The target is a Crp/Fnr family transcriptional regulator from Sphingomonas.

Target sequence: MSADDYGLLQPQLESVVMEKDLVLEECDQATGHVWFPNTGLGSIMAFTPHGDKVEAGLLGRDGMSGTALSMGAERTPLKIVMQVGGEGLRIRAGAFRQAIEQSRTLHTLVLRYAQSLAIQTAYTALTNVTHPVEVRLARWLLMAHDRTDGDELALTHDYMAVMLAVRRPSLTTSLHVLEGNRLIRGTRGVVTVRDRAALEEFADGSYGRPEIEYGRLIGPFFA

Starting minibinder sequence: MEEEFTEEEEEEMDKEFEEIKEKAFEEYKKKKKKGGVFPFHELIVVLLVIFFRHQYKIQLRRR

This is the structural model for those sequences.
Amino acid sequence: MSADDYGLLQPQLESVVMEKDLVLEECDQATGHVWFPNTGLGSIMAFTPHGDKVEAGLLGRDGMSGTALSMGAERTPLKIVMQVGGEGLRIRAGAFRQAIEQSRTLHTLVLRYAQSLAIQTAYTALTNVTHPVEVRLARWLLMAHDRTDGDELALTHDYMAVMLAVRRPSLTTSLHVLEGNRLIRGTRGVVTVRDRAALEEFADGSYGRPEIEYGRLIGPFFA
Amino acid sequence: MEEEFTEEEEEEMDKEFEEIKEKAFEEYKKKKKKGGVFPFHELIVVLLVIFFRHQYKIQLRRR
């Protein structure tokens, strides 16, 4: 890509800071921008009318917000929020919609990501009912690790409890199990992956299939 | 923009994207150790550049 090629993008595509708690998509509101994280982790959240919540999907540099546009919807009941701050790119929803309407190749790429995300979510749903909390935590840490440079994950206990839909004591117990098996090391606000291969084995088959499908649909995704 | 790309133009964009993508994936595999996913936004940037460049060429030809 030449400097002249990037100049065509400058008015449309913005480099932006994506701080923790930045809302990329709000429940039942049309989005103004489509976002592409480079660093940081975003959560796709589902809510009950009573405020119960769970993370239904994880995204970072593997994906984007705004896939509903490629599927003919301007809004969804889900919320997307940054849980680990970072930076990335954004483009106005109108400009992006025009590009996917006129470029078959771009539209196909976005649809392939939407499919990969549906598969990730399906395996989250499966694992939620087939595996104990510590296995679910292992799977999630692997997913966060995939989207992070290095082995140190900037994860708070509050965030991890939310994404697993468990209370803090249950989360703490699960972290102790993983630490006791020498899979991770926990310090204040940081979880370090010590033995990736053993962590994959501990995930007991709940990790791997969505990642293989991403590789088939999009591009390199190797732990 | 109201005008659609021709099938030939779409095929040209597809080929250009695939060539750039393959090169980027090979470079990524050489430089990265096991772990980590290829940055999705890099594919998006390439496609948007290809898209806007072809849009600009169509505008120039019709003027």

All structures and binding outcomes here are computed predictions, and none has been measured.

Should K29I, P39E and L43Y be made in the starting binder, predicted recognition of the target deteriorates sharply. Originally, L43 in the binder's second helix rests on target L109, while K29 and P39 only graze target P220 and R61, respectively. The mutant cannot be placed reliably on the target, so its contacts offer no explanation. The starting design remains the current lead.

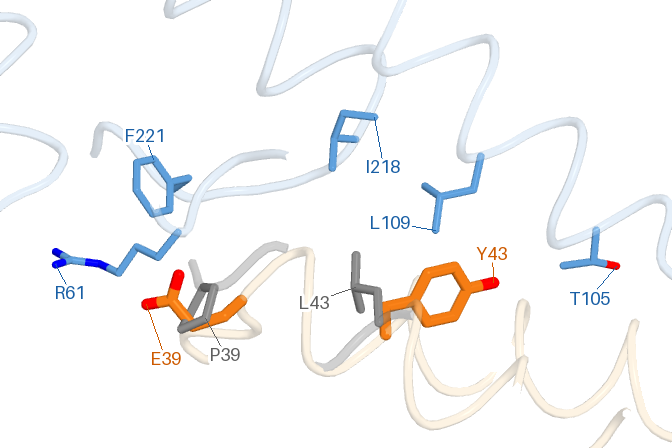
L43Y and P39E near target R61, L109 and I218, with old side chains in gray, new ones in orange and target residues in blue. Dashes in these pictures mark polar contacts in a single prediction; the text counts only contacts that most of the models share.

Checked in silico, V37A with I44V looks like a downgrade. V37, in the loop between the binder's helices, nestles against target D62, R147, Y214 and F221. Alanine keeps the backbone hydrogen bonds to target R61 and D146 but no longer reaches R147 or Y214, while V44 still meets target F36. Both swaps remove nonpolar bulk, which probably loosens the fit, and neither is kept.

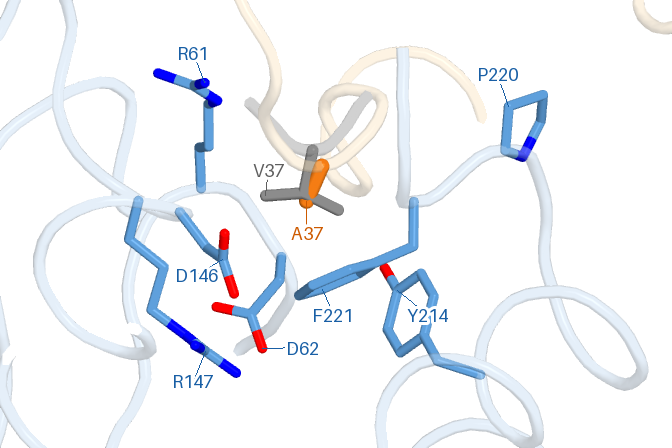
V37A among target D62, R147, Y214 and F221.

For F40Y with V45L, the computed verdict is a heavy loss. Binder F40, early in the second helix, occupies a largely hydrophobic pocket lined by target F36, D62, G63, M64, L109, Y113 and I218. An added hydroxyl may be hard to accommodate there, but the mutant yields no dependable structure of the complex, and the larger leucine at binder position 45 could also be responsible.

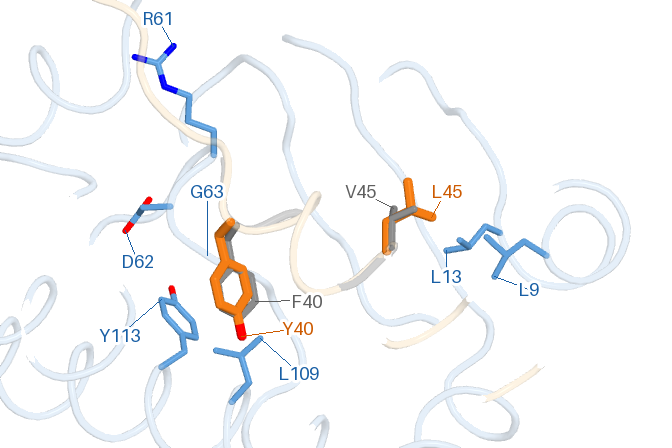
F40Y and V45L with target L9, G63, L109 and Y113.

In the mutant carrying H41S and L47N, predicted binding is enhanced. In the second helix, a histidine lying against target N38 and L89 gives way to a serine that hydrogen-bonds to N38. Asparagine keeps the leucine's contacts with target T105 and L106, gives up L109, and bonds to the L106 backbone. Elsewhere, binder F17 reaches target L109, binder F25 reaches target F222, and binder Y28 bonds to target R61, although binder F38 leaves target P220. Small polar groups with a partner in reach seem to suit this face, though neither swap can be credited alone. This mutant becomes the current lead.

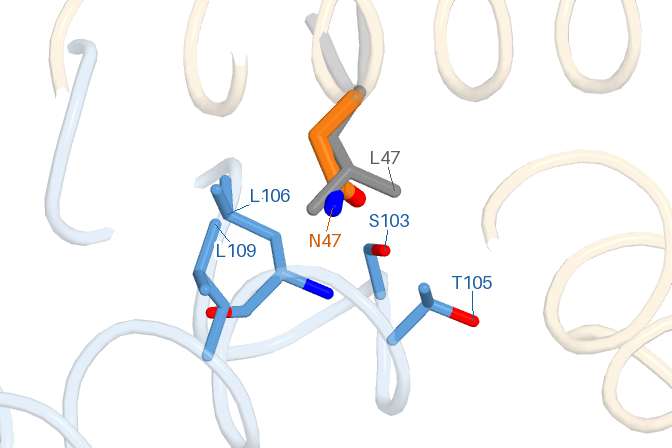
L47N beside target S103, T105, L106 and L109.

The model says that Y28I, L48I and R53K together greatly weaken the interface. I48 still touches target L9, and K53 retains the salt bridge to target D5. The clearer change is in the first helix, where I28 exchanges tyrosine's hydrogen bond to target R61 and contact with F222 for a contact with A223. Binder F25, K29 and G36 also lose hold of target F222, suggesting a poorer grip on the target's C-terminal tail.

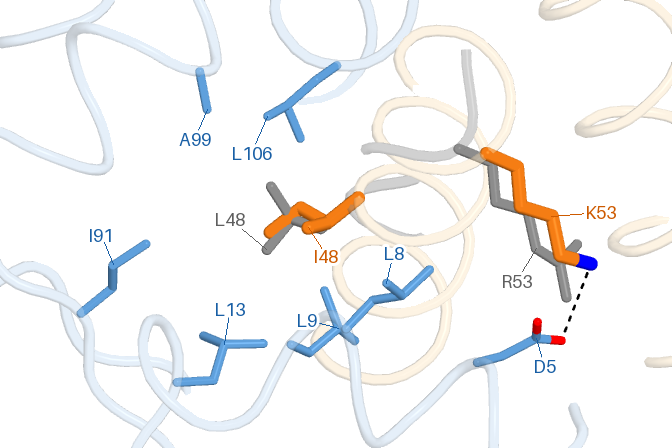
L48I and R53K near target D5, L8, L9 and L13.

Against the current lead, the V37Y, L43M and V49Y mutant loses badly on predicted affinity. Y37 preserves most of valine's contacts, and M43 adds target I218 to L109. In the second helix, Y49 leaves target L9 and hydrogen-bonds to target D5, which loses its salt bridge with binder R53. Large rings may fit poorly in places that hold valine, but the contacts do not fully explain so large a loss.

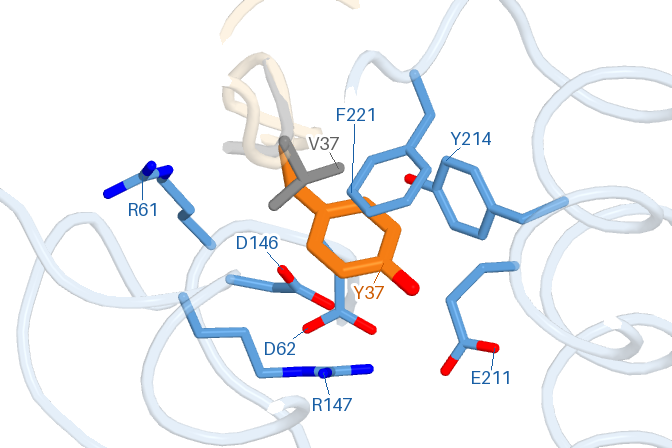
V37Y among target R61, D146, R147, Y214 and F221.

With E3Q, V37S and N47F in place, recognition is expected to deteriorate severely. S37 hydrogen-bonds to target R61 and still touches F221, but abandons D62, R147, Y214 and the backbone bond to D146. F47 gains target L109 at the cost of the bond to L106. Near the binder's N-terminus, Q3 loses a glancing contact with target Q102, and binder E7 and E10 lose their polar links to target R104. The emptied site around the loop is one plausible cause among several.

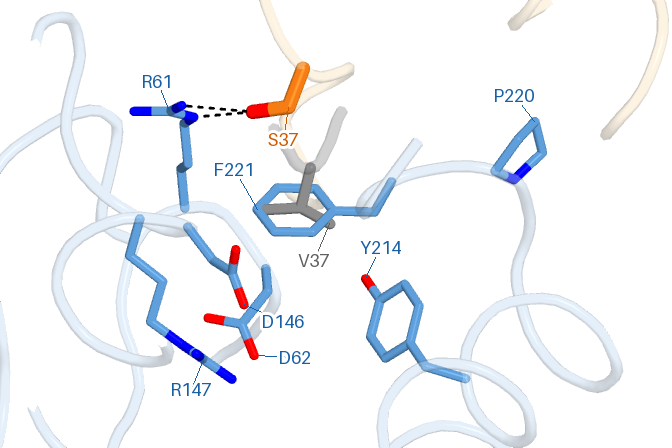
V37S with target R61, D62, Y214 and F221.

In silico, D14Y with N47L looks like a wash. D14, in the first helix, forms a salt bridge with target R104 and hydrogen bonds with T105, whereas tyrosine merely brushes T105. The restored L47 trades the bond to target L106 for contact with L109, and binder R53 loses its bridge to target D5. Nonpolar contact may offset these losses, or the polar links may contribute little. The current lead keeps D14 and N47.

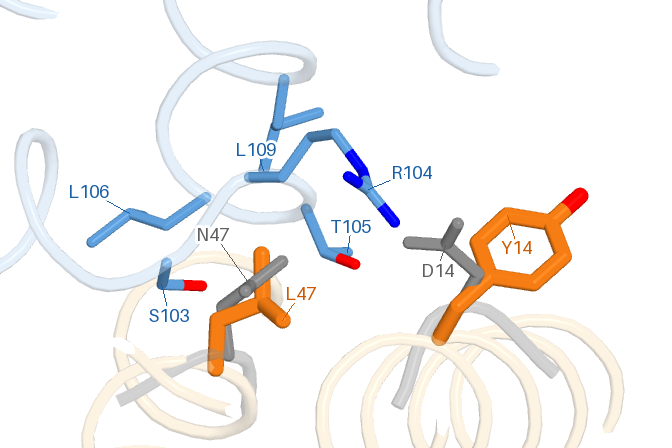
N47L and D14Y beside target R104, T105, L106 and L109.

The predicted verdict on F25Y, S41R and L43P is a large loss. In the current lead, F25 lies along target G219, P220 and F222, S41 bonds to target N38, and L43 covers target L109. No trustworthy arrangement emerges for the mutant. Proline may distort the second helix and arginine may crowd the space that serine occupies, but both explanations rest on general chemistry.

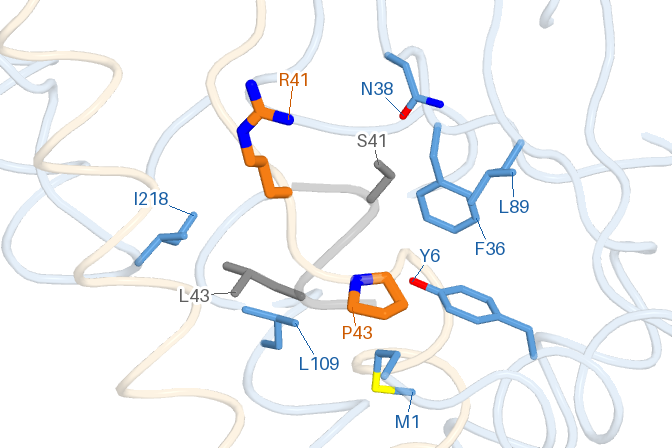
S41R and L43P laid onto the earlier design's pose, near target N38, L89 and L109.

In the E19A, F40M and V45A mutant, modelled binding is about preserved. Binder position 19 has no lasting contact in either form. M40 keeps the backbone bond to target R61 and meets G63, L109, Y113 and I218, though no longer F36, D62 or M64. A45 touches target M1 instead of L9. Flexible, nonpolar methionine appears able to stand in for the ring, but these swaps are not carried forward.

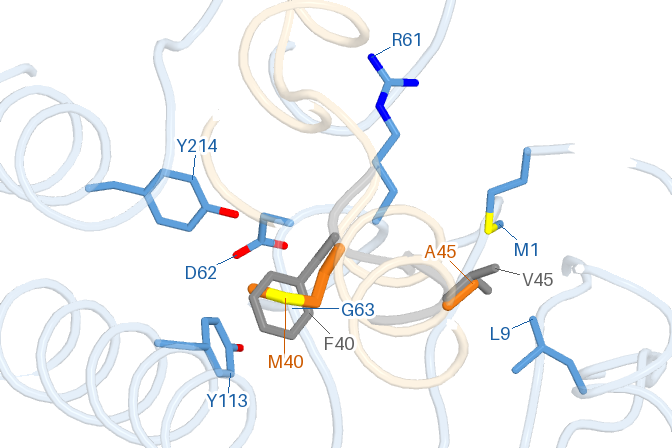
F40M and V45A with target M1, L9, R61, G63 and Y113.

According to the model, F25H with F40W weakens the interface drastically. The mutant has no credible bound position, so only the old contacts can guide interpretation. Tryptophan may be too large for the pocket between target G63, M64 and Y113, while histidine offers a more polar surface than phenylalanine to target P220 and F222.

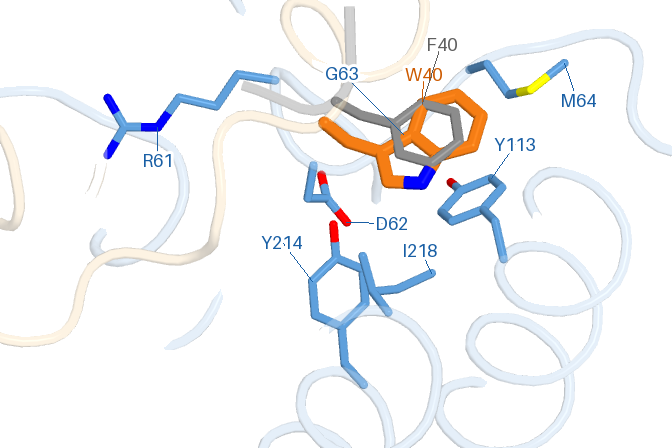
F40W among target G63, M64, Y113 and I218.

The mutant with I44F and V45L falls far behind the current lead on predicted affinity. These neighbours in the second helix ordinarily touch target F36 and L9, respectively. Enlarging both may hold the helix away from the target, although the modelled complex is too uncertain to show it. V45L has now appeared in two heavy losses, each time with another swap.

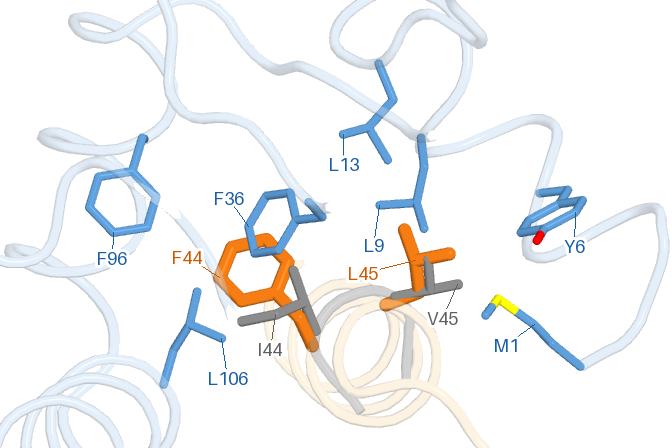
I44F and V45L near target L9, L13, F36 and F96.

Should K34R, F40L and R53H be introduced, computed recognition declines. R34, in the loop, gains hydrogen bonds to target H145, T148 and G150 and a salt bridge to D151, but approaches the like charge of target R196. L40 stays in its pocket without reaching target F36 or I218, and H53 loses the bridge to target D5. The new polar contacts apparently fail to make up for the other changes.

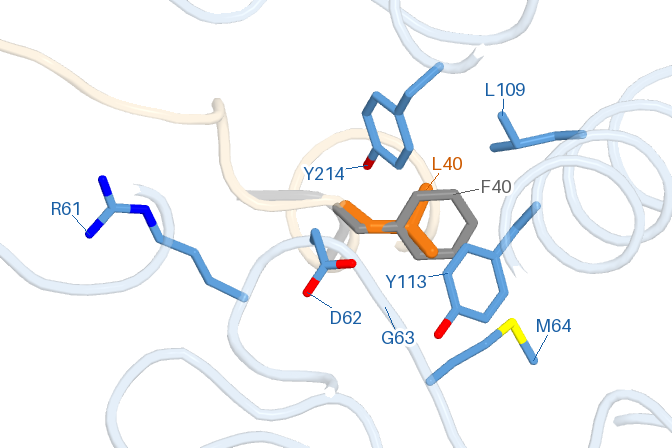
F40L with target D62, G63, M64, L109 and Y113.

Examined computationally, E7G, K34Q and G35A amount to a downgrade. G7 removes a salt bridge to target R104 and puts a poor helix former in the first helix. In the loop, Q34 settles against target G150, while A35 touches target A223 without glycine's backbone hydrogen bond. Either lost interaction could contribute, as could reduced freedom in the loop.

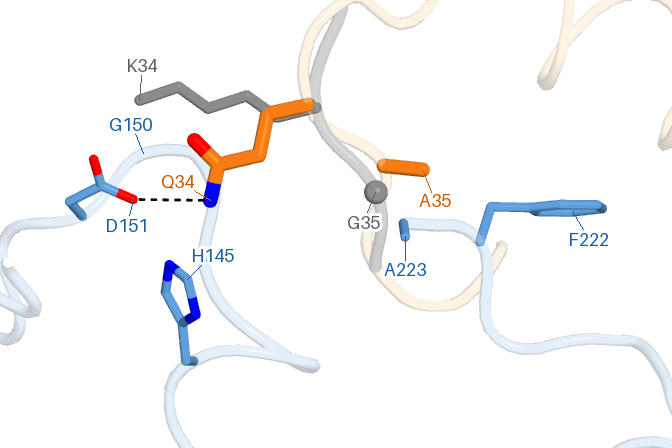
K34Q and G35A beside target G150, D151 and A223.

For V37W, S41V and Q55N, the model's verdict is a steep loss. W37 reaches target E211 but forfeits F221 and the backbone bond to D146, as though its bulk displaces the loop. V41 replaces the hydrogen bond to target N38 with nonpolar contacts to F36 and L89. Late in the second helix, the shorter N55 no longer bonds to target Q102. Each swap costs a hydrogen bond, so the blame may be shared.

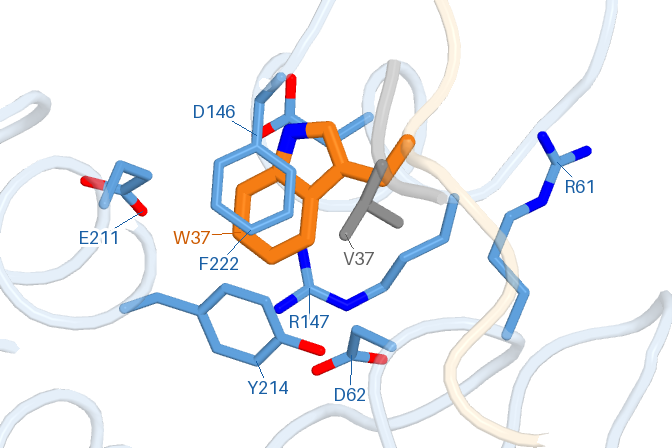
V37W among target D62, D146, R147, E211 and Y214.

In the mutant bearing E7Q, V37P and I44V, predicted binding is diminished. Neutral Q7 cannot keep the salt bridge to target R104. P37 retains target D62, Y214 and F221 but loses R147 and the backbone bond to D146, consistent with proline's lack of an amide hydrogen. V44 still touches target F36, while binder Y28 loses its bond to target R61.

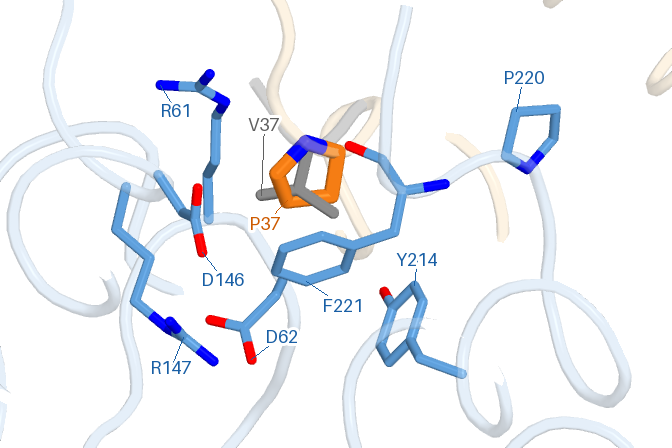
V37P with target D62, D146, Y214 and F221.

The model finds the interface much weakened by K32R, F40V and F52M. In the current lead, loop residue K32 pairs with target D149, and F52 in the second helix lies on target L8 and L9. The mutant's placement is too uncertain to reveal new contacts. Short, branched valine may underfill the pocket that holds binder F40, though its effect cannot be separated from the others.

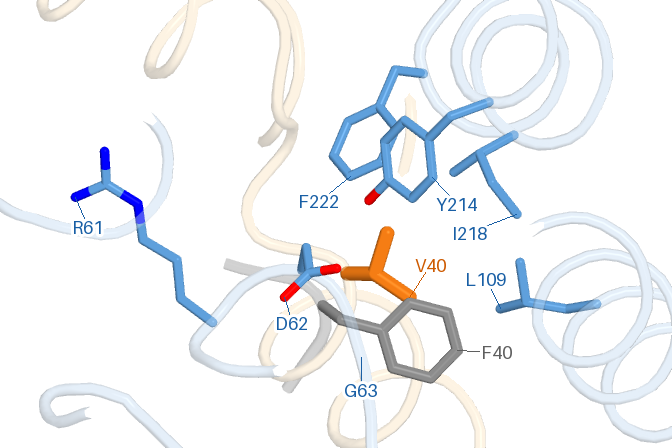
F40V near target D62, G63, L109 and I218.

Against the current lead, the E10Q, F40M and F51L mutant wins on predicted affinity. Q10, in the first helix, keeps the hydrogen bond to the backbone of target R104 and adds one to that of Q102, plausibly because an amide can donate as well as accept. M40 again meets target G63, L109, Y113 and I218, and L51 preserves phenylalanine's contacts with target A99, Q102 and S103. Binder P39 gains target R61, while binder F17 loses target L109. F40M was earlier part of a tie, so the gain may involve its new companions, but no swap is isolated. All three are kept.

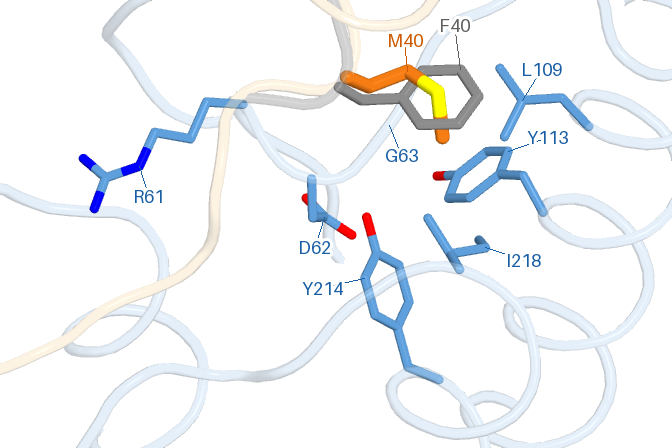
F40M among target R61, G63, L109, Y113 and I218.

This last mutant is the best design overall. It carries E10Q, F40M, H41S, L47N and F51L, has a confidently modelled interface, and is predicted to bind far better than the start.

Final sequence: MEEEFTEEEQEEMDKEFEEIKEKAFEEYKKKKKKGGVFPMSELIVVNLVILFRHQYKIQLRRR

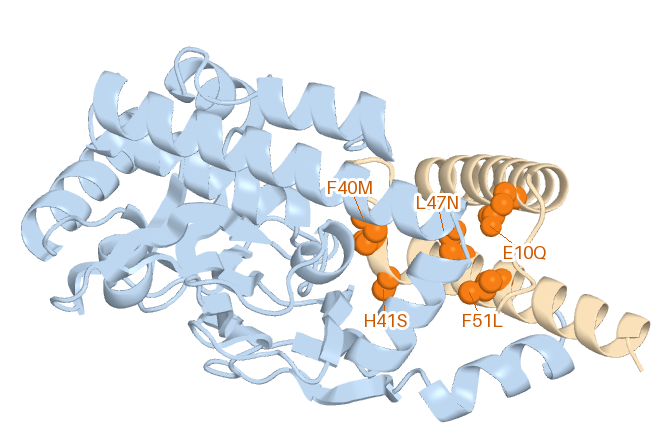
The final complex, with the target in pale blue, the binder in pale orange and side chains that differ from the start as orange spheres.

The predictions favor a binder anchored at positions 37 and 40, with the caution that every mutant combines several swaps. At 37 they favor valine, which fits against target D62, R147, Y214 and F221 while its backbone bonds to R61 and D146. Mutants with alanine, serine, proline, tyrosine or tryptophan there all fare worse. At 40 they favor methionine or phenylalanine, reaching target L109, Y113 and I218. Leucine there accompanies a loss, and valine, tyrosine and tryptophan accompany large ones.

Along the binder's second helix, the favored pattern is moderately sized aliphatic side chains at 43, 44, 45, 48, 49 and 51, with S41 and N47 bonding to target N38 and L106, although leucine at 47 also appears in a tie. Around this core, the predictions favor binder E7 and Q10 beside target R104, and binder F25, Y28, G35 and G36 along the target's C-terminal tail. They argue against adding aromatic bulk at the helix's aliphatic positions, putting proline within that helix, and giving up the loop's backbone hydrogen bonds.